The target was a YbaB/EbfC DNA-binding family protein from Rhodococcus, with the sequence: MNSGHQMDLVVERATGMANHLEDALHNLTRARARVTHESGLVSVEVDENGGMSGLWITESIAHVDSRELAAMITATAARAAQMVADRRERILASLQAAFTD

The starting nanobody, numbered sequentially rather than by an antibody scheme, was: QVQLVESGGGLVQPGGSLRLSCAASGFDIDEYIMNWVRQPPGKGLEWVSGIIVAVNLKVYADSVEGRFTIIRDNDKKMVYLQMTSLKTEDTAVYYCAKDYQIPFRSPYTPPPHEGQGTQVTVSS

Predicted complex (target, then binder):
């Protein structure tokens, strides 16, 4: 009875850890961020590795200095990449906590 | 009205070079993204390269990076695609497109104002 109960608890922990790993892998491979600059002129999407996977402009860019537009693109891309990196870090921290108990 | 006319295609051997031209009329290219896309025989449209003309920001598909260069000439309302180190896989009809996005990947939904294209054939 006690050894059977202990075996059931070990199986439950192993199954829970497998579920956490599967959830984390799913979330890591789907981690994307799409950010629109506060001006509304530019949107950038980055993939799970922080690489750019989308770039959009509006018809209003004709009124924007080219150096300013380049800075908007760079800042928006950097923010999107940081959001994916932060989400990735939180997912990995959650996994680490689950496996250190 | 928006018009795009592609030219400069032809038959070339592997390793060769071609320069495609896109003549734009009816709009200012520095207000848009200009894309090059291609349609290989029997396949769908594949994005090749794009440029945010106003800031000269150029992007390329992985398959062509290092071999192709997109070039703007805003004064002449022209966009070019300089192609080098051509491979048989580059055989396609090439189109230029006015867009608000760089798609980065296939499948690609064509914009409403594409031209008739220019044929590039890479064959020994």
């Amino acid at each position: 009875m006690n050894s059977g109960h202990q075996m059931d608890l070990v199986v439950e922990r192993a199954t829970g850890m497998a579920n956490h790993l599967e959830d984390a892998l799913h979330n890591l491979t789907r981690a994307r961020a799409r950010v629109t600059h506060e001006s509304g002129l530019v949107s950038v999407e980055v993939d799970e590795n922080g690489g750019m996977s989308g770039l959009w402009i509006t018809e209003s860019i004709a009124h924007v200095d080219s150096r300013e537009l380049a800075a908007m693109i760079t800042a928006t891309a950097a923010r999107a990449a940081q959001m994916v990196a932060d989400r990735r870090e939180r997912i990995l921290a959650s996994l680490q906590a689950a496996f250190t108990d | 009205q928006v018009q795009l006319v592609e030219s400069g295609g032809g038959l070339v051997q592997p390793g060769g070079s071609l320069r495609l031209s896109c003549a734009a009329s009816g709009f200012d290219i520095d207000e848009y993204i200009m894309n090059w896309v291609r349609q290989p025989p029997g396949k769908g449209l594949e994005w090749v390269s794009g440029i945010i003309v106003a800031v000269n920001l150029k992007v390329y598909a992985d398959s062509v990076e290092g071999r192709f260069t997109i070039i703007r000439d805003n004064d002449k309302k022209m966009v070019y695609l300089q192609m080098t180190s051509l491979k048989t896989e580059d055989t396609a009809v090439y189109y230029c497109a006015k867009d608000y996005q760089i798609p980065f990947r296939s499948p690609y939904t064509p914009p409403p104002h594409e031209g008739q294209g220019t044929q590039v054939t890479v064959s020994s």

All structures and binding effects were computed, and none was measured.

The first variant combined glutamine 101 to histidine, phenylalanine 104 to alanine and proline 107 to glycine. Under these mutations, predicted binding was worse. In the parent, the best design so far, Gln101 hydrogen-bonded to target Trp56, Phe104 lay against target Met52, Ser53 and Gly54, and Pro107 made no lasting contact. The variant could not be placed reliably, and no single mutation could be blamed.

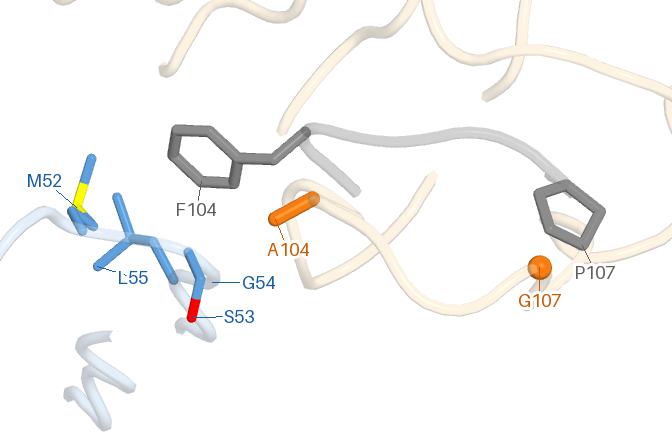
Phenylalanine 104 to alanine and proline 107 to glycine, with old side chains gray, new ones orange and target Met52 to Leu55 blue. Here and below, any dashes link polar atoms that lie close in one sampled model; only those that persist from model to model count as bonds in the text.

Introduced alone into the same parent, phenylalanine 104 to tyrosine impaired modelled binding. No dependable pose emerged, but the added hydroxyl may have made the rigid ring too long for its place against target Met52, Ser53 and Gly54.

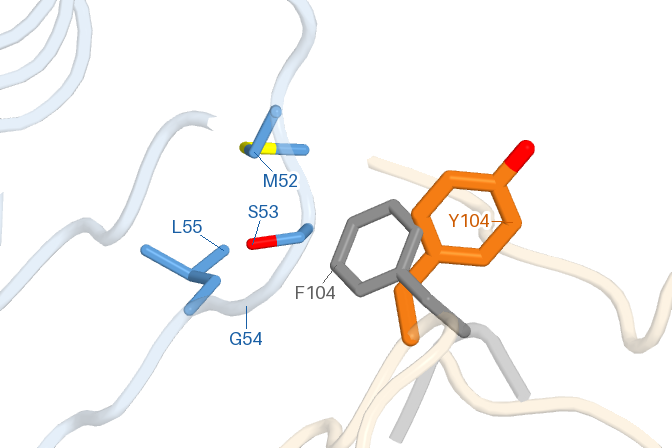
Phenylalanine 104 to tyrosine, beside target Met52 to Leu55.

On evaluation, isoleucine 102 to lysine appeared to hurt predicted binding. Binder Ile102 had formed a backbone hydrogen bond with Leu55 in a target strand. Lysine could in principle keep that bond, so its charge or lower strand preference may have been responsible, although its placement was uncertain.

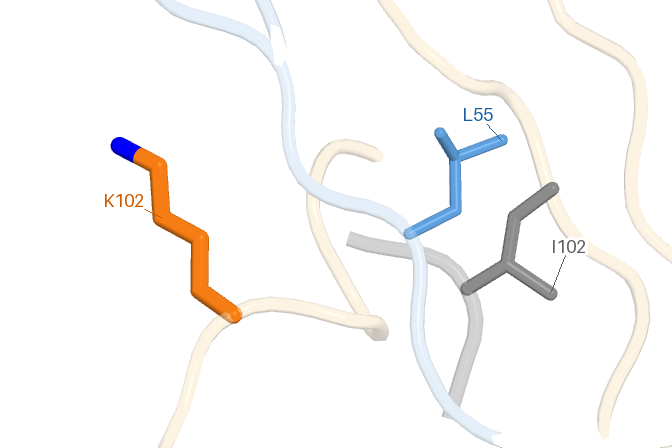
Isoleucine 102 to lysine, overlaid on the parent's pose beside target Leu55.

In silico, arginine 105 to histidine was expected to raise affinity, and this variant became the parent. Neither residue touched the target consistently, but binder Ile102 now packed against target Leu55, suggesting an indirect effect on the loop.

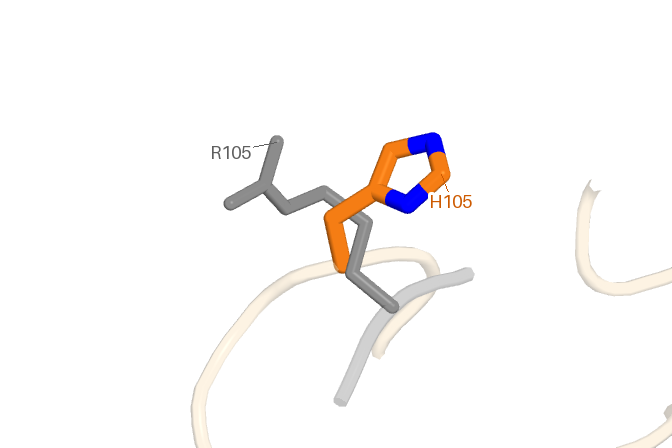
Arginine 105 to histidine, with no target residue near enough to draw.

For tyrosine 32 to methionine with valine 55 to tyrosine, the finding was that predicted binding deteriorated sharply. Binder Tyr32 had only grazed target Ile57, whereas Val55 sat against Ser66, Leu69 and Ala70 of a target helix. A bulky ring may not have fitted there, but the mutations were not separated and gave no trustworthy structure.

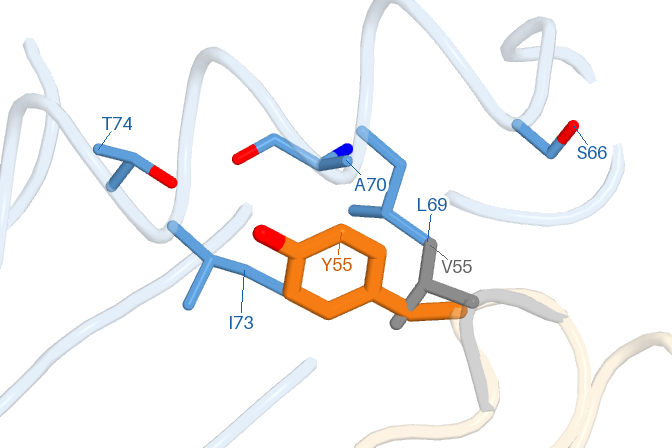
Valine 55 to tyrosine, overlaid on the parent's pose near target Ser66, Leu69 and Ala70.

Under isoleucine 33 to phenylalanine and phenylalanine 104 to lysine, computed binding was far worse. The parent's Ile33 touched target Ile57, and its Phe104 covered target Met52 to Gly54. Added bulk at one site or charge at the other could have disrupted packing, though the binding mode was unresolved.

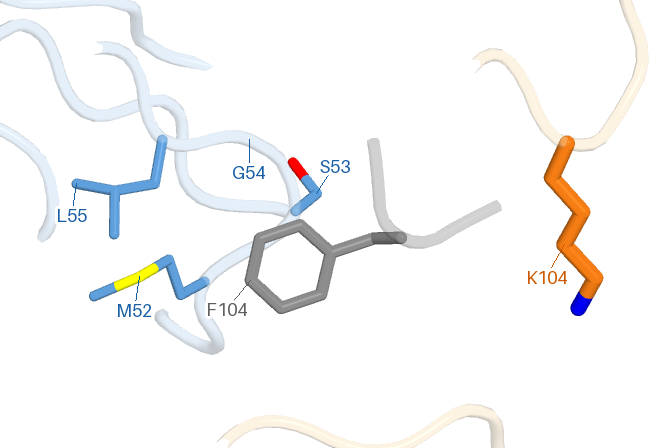
Phenylalanine 104 to lysine, overlaid on the parent's pose beside target Met52 to Leu55.

Swapped into the parent, isoleucine 52 to leucine boosted predicted binding and was retained. Binder Leu52 kept the contact with target Leu55 and also reached target Ile57, although binder Ile102 lost its packing on that Leu55. Moving the side-chain branch outward apparently suited this hydrophobic patch.

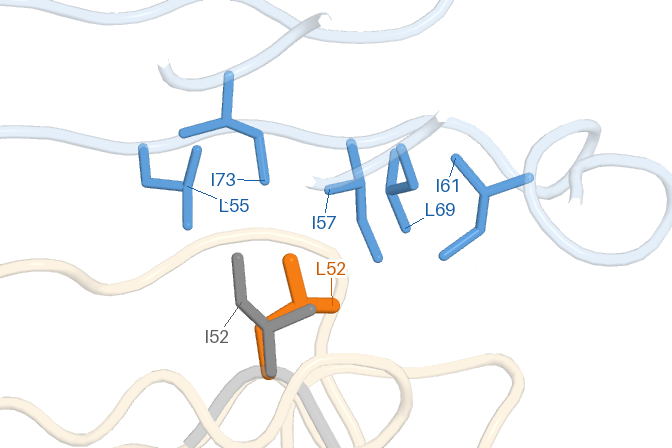
Isoleucine 52 to leucine, among target Leu55, Ile57, Ile61, Leu69 and Ile73.

On assessment, glutamate 31 to aspartate with phenylalanine 104 to asparagine seemed to hurt modelled binding severely. Binder Glu31 had rested on target Ala62, and Phe104 on target Met52 to Gly54. Losing the ring's broad surface was a plausible cause, but there was no reliable pose to support it.

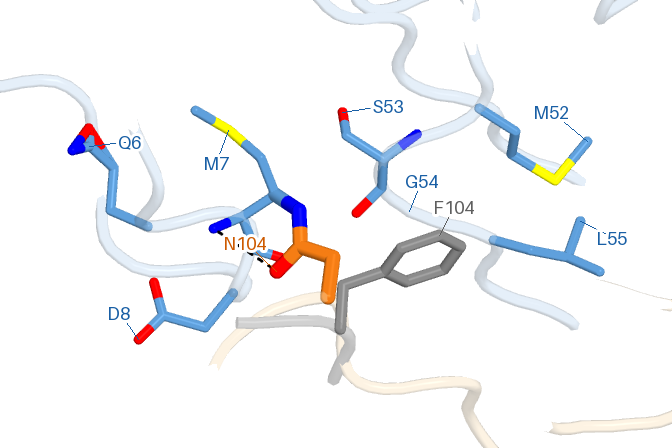
Phenylalanine 104 to asparagine, with target Gln6 to Asp8 and Met52 to Leu55.

In silico, the combination of isoleucine 33 to threonine, aspartate 99 to glutamate and tyrosine 100 to threonine was expected to lower affinity greatly. All three parent residues met target Ile57, Asp99 only marginally, and Tyr100 also lay along target Thr58 and Glu59. The variant's position was uncertain, but smaller, polar threonines may have left target Ile57 poorly covered.

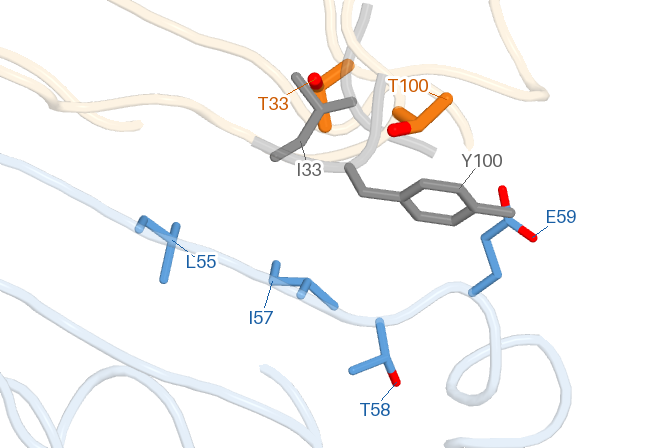
Tyrosine 100 to threonine and isoleucine 33 to threonine, near target Leu55 and Ile57 to Glu59.

The result for glutamate 31 to methionine with isoleucine 102 to lysine was a steep decline in predicted binding. The parent's contacts at these positions, with target Ala62 and the target Leu55 backbone, could not be traced in the variant. Lysine had already been unfavorable alone, while methionine's share remained unknown.

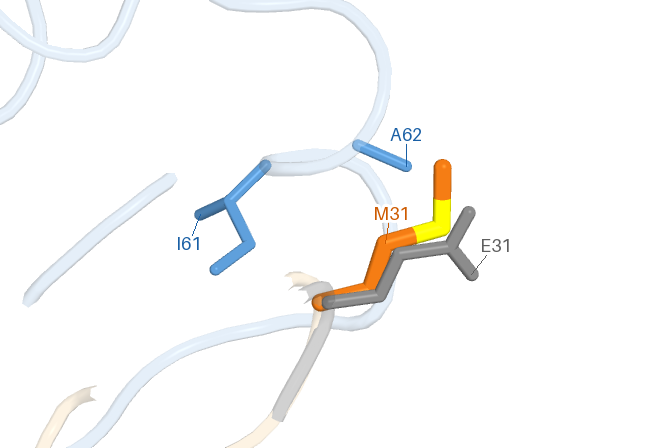
Glutamate 31 to methionine, overlaid on the parent's pose beside target Ile61 and Ala62.

Under glutamate 31 to aspartate and alanine 54 to lysine, predicted binding was better, and both were carried forward. Binder Asp31 still touched target Ala62. Where Ala54 had merely brushed target Ser66 and Leu69, Lys54 packed against both and hydrogen-bonded to the backbone of target Ile61 and Val64. An amine suits the exposed carbonyls at a helix end, which may explain the gain, although lysine was not tested alone.

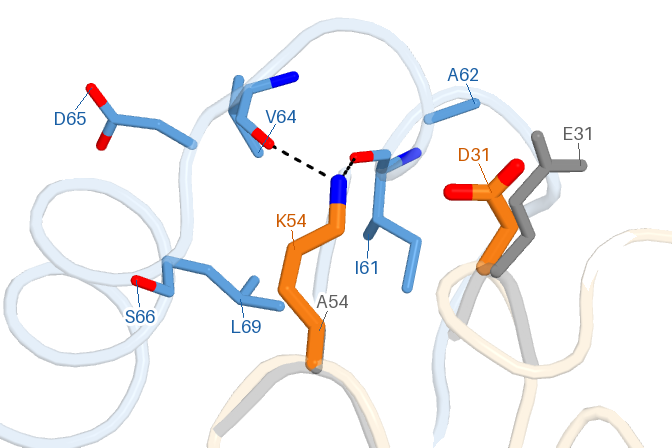
Alanine 54 to lysine and glutamate 31 to aspartate, near target Ile61, Ala62, Val64, Ser66 and Leu69.

Placed in this new parent, tyrosine 100 to valine left computed binding about the same and was not kept. Valine preserved the backbone hydrogen bond and packing with target Ile57, but lost contact with target Thr58 and Glu59, including a hydrogen bond to the latter. Those outer contacts therefore seemed dispensable.

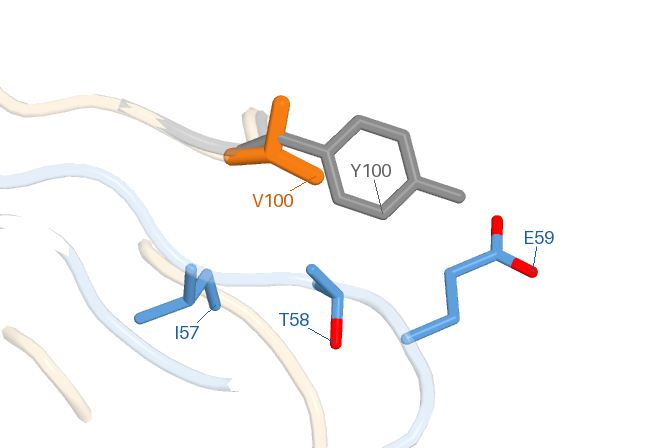
Tyrosine 100 to valine, beside target Ile57, Thr58 and Glu59.

Evaluated together, aspartate 30 to asparagine, proline 103 to asparagine and phenylalanine 104 to valine appeared to help predicted binding, and all entered the parent. Binder position 30 still made no stable contact, while Asn103 newly met target Trp56. Val104 gave up target Met52 and Gly54 but stayed against target Ser53, gaining a backbone hydrogen bond to it. Elsewhere, binder Ile33 reached target Leu55, and binder Leu57 reached target Met52 and Ile73. Replacing proline may have let the loop pair further along the target strand, though no mutation was isolated.

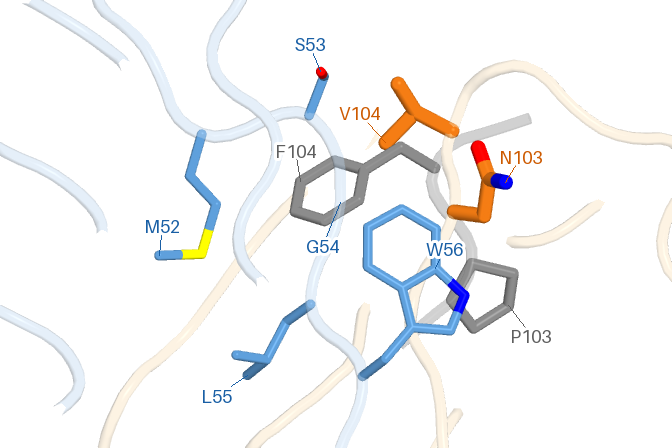
Phenylalanine 104 to valine and proline 103 to asparagine, along target Met52 to Trp56.

In silico, valine 104 to glutamine was not expected to alter affinity appreciably, so valine stayed. Both residues touched target Ser53 and bonded to its backbone through their own, suggesting that the main chain now mattered more here than the side chain.

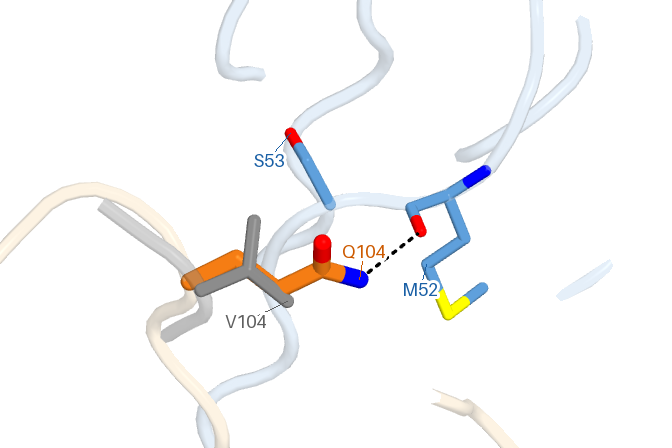
Valine 104 to glutamine, beside target Met52 and Ser53.

For aspartate 31 to asparagine, isoleucine 33 to arginine and leucine 57 to threonine, the conclusion was that modelled binding deteriorated greatly. In the parent, Asp31 met target Ala62, Ile33 met target Leu55 and Ile57, and Leu57 met target Met52 and Ile73. No convincing complex emerged, perhaps because charged or polar groups were ill suited to these nonpolar surfaces.

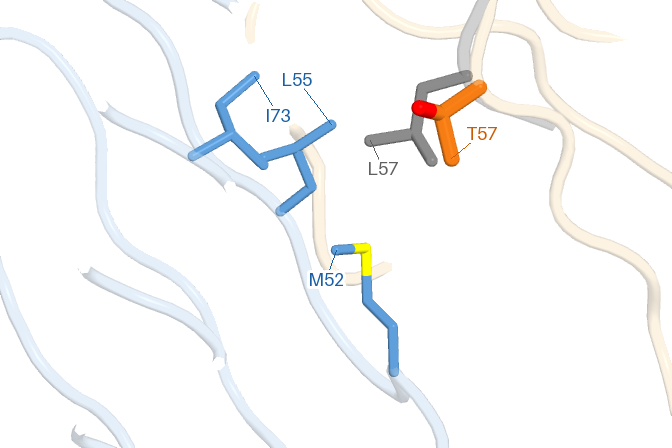
Leucine 57 to threonine, overlaid on the parent's pose near target Met52, Leu55 and Ile73.

Under isoleucine 33 to glutamine alone, predicted binding was far worse. Gln33 did not maintain the packing against target Leu55 and Ile57. Binder Tyr100 also lost contact with target Thr58 and Glu59, and binder Gln101 lost its hydrogen bond to target Trp56. Isoleucine thus seemed both to cover the hydrophobic patch and to support the neighboring loop.

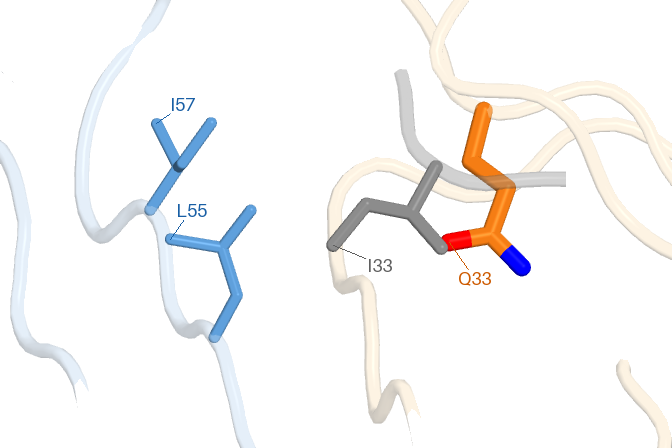
Isoleucine 33 to glutamine, beside target Leu55 and Ile57.

The best design overall carried Asn30, Asp31, Leu52, Lys54, Asn103, Val104 and His105. It had a confidently modelled interface and was predicted to bind far better than the starting nanobody. Its sequence was: QVQLVESGGGLVQPGGSLRLSCAASGFDINDYIMNWVRQPPGKGLEWVSGILVKVNLKVYADSVEGRFTIIRDNDKKMVYLQMTSLKTEDTAVYYCAKDYQINVHSPYTPPPHEGQGTQVTVSS

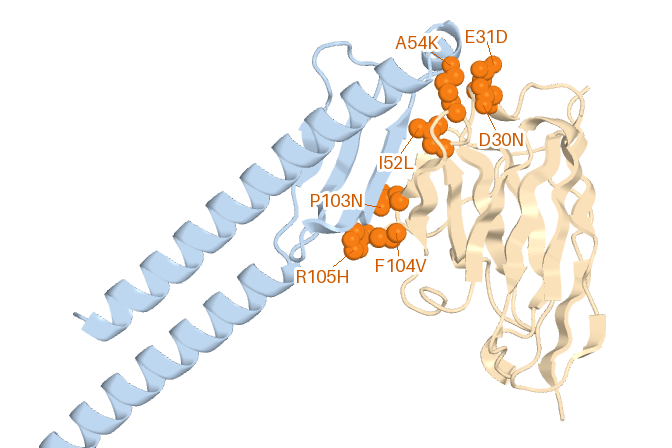
The final complex, with the target pale blue, the binder pale orange and side chains differing from the start as orange spheres.

Overall, the predictions favored a binder that paired with the target strand while covering the adjacent hydrophobic surface. Binder positions 100, 102 and 104 made backbone hydrogen bonds to target Ile57, Leu55 and Ser53, respectively. Position 100 accepted tyrosine or valine, position 102 preferred isoleucine to lysine, and position 104 accepted valine or glutamine in the final loop. Aliphatic side chains supplied the cover: Ile33 and Leu52 on target Leu55 and Ile57, Val55 on the target helix around Leu69, and Leu57 on target Met52 and Ile73.

Around this core, the favored design set Lys54 against the target backbone at Ile61, Ala62 and Val64, Asp31 against target Ala62, and Gln101 and Asn103 against target Trp56. In the final model, His105 also hydrogen-bonded to target Arg32. The clearest substitutions to avoid were glutamine at binder position 33, lysine at 102 and, in the original loop, tyrosine at 104. Every variant replacing Ile33 was predicted to be far worse, while tyrosine at 55 and threonine at 57 were disfavored only in combination with other mutations.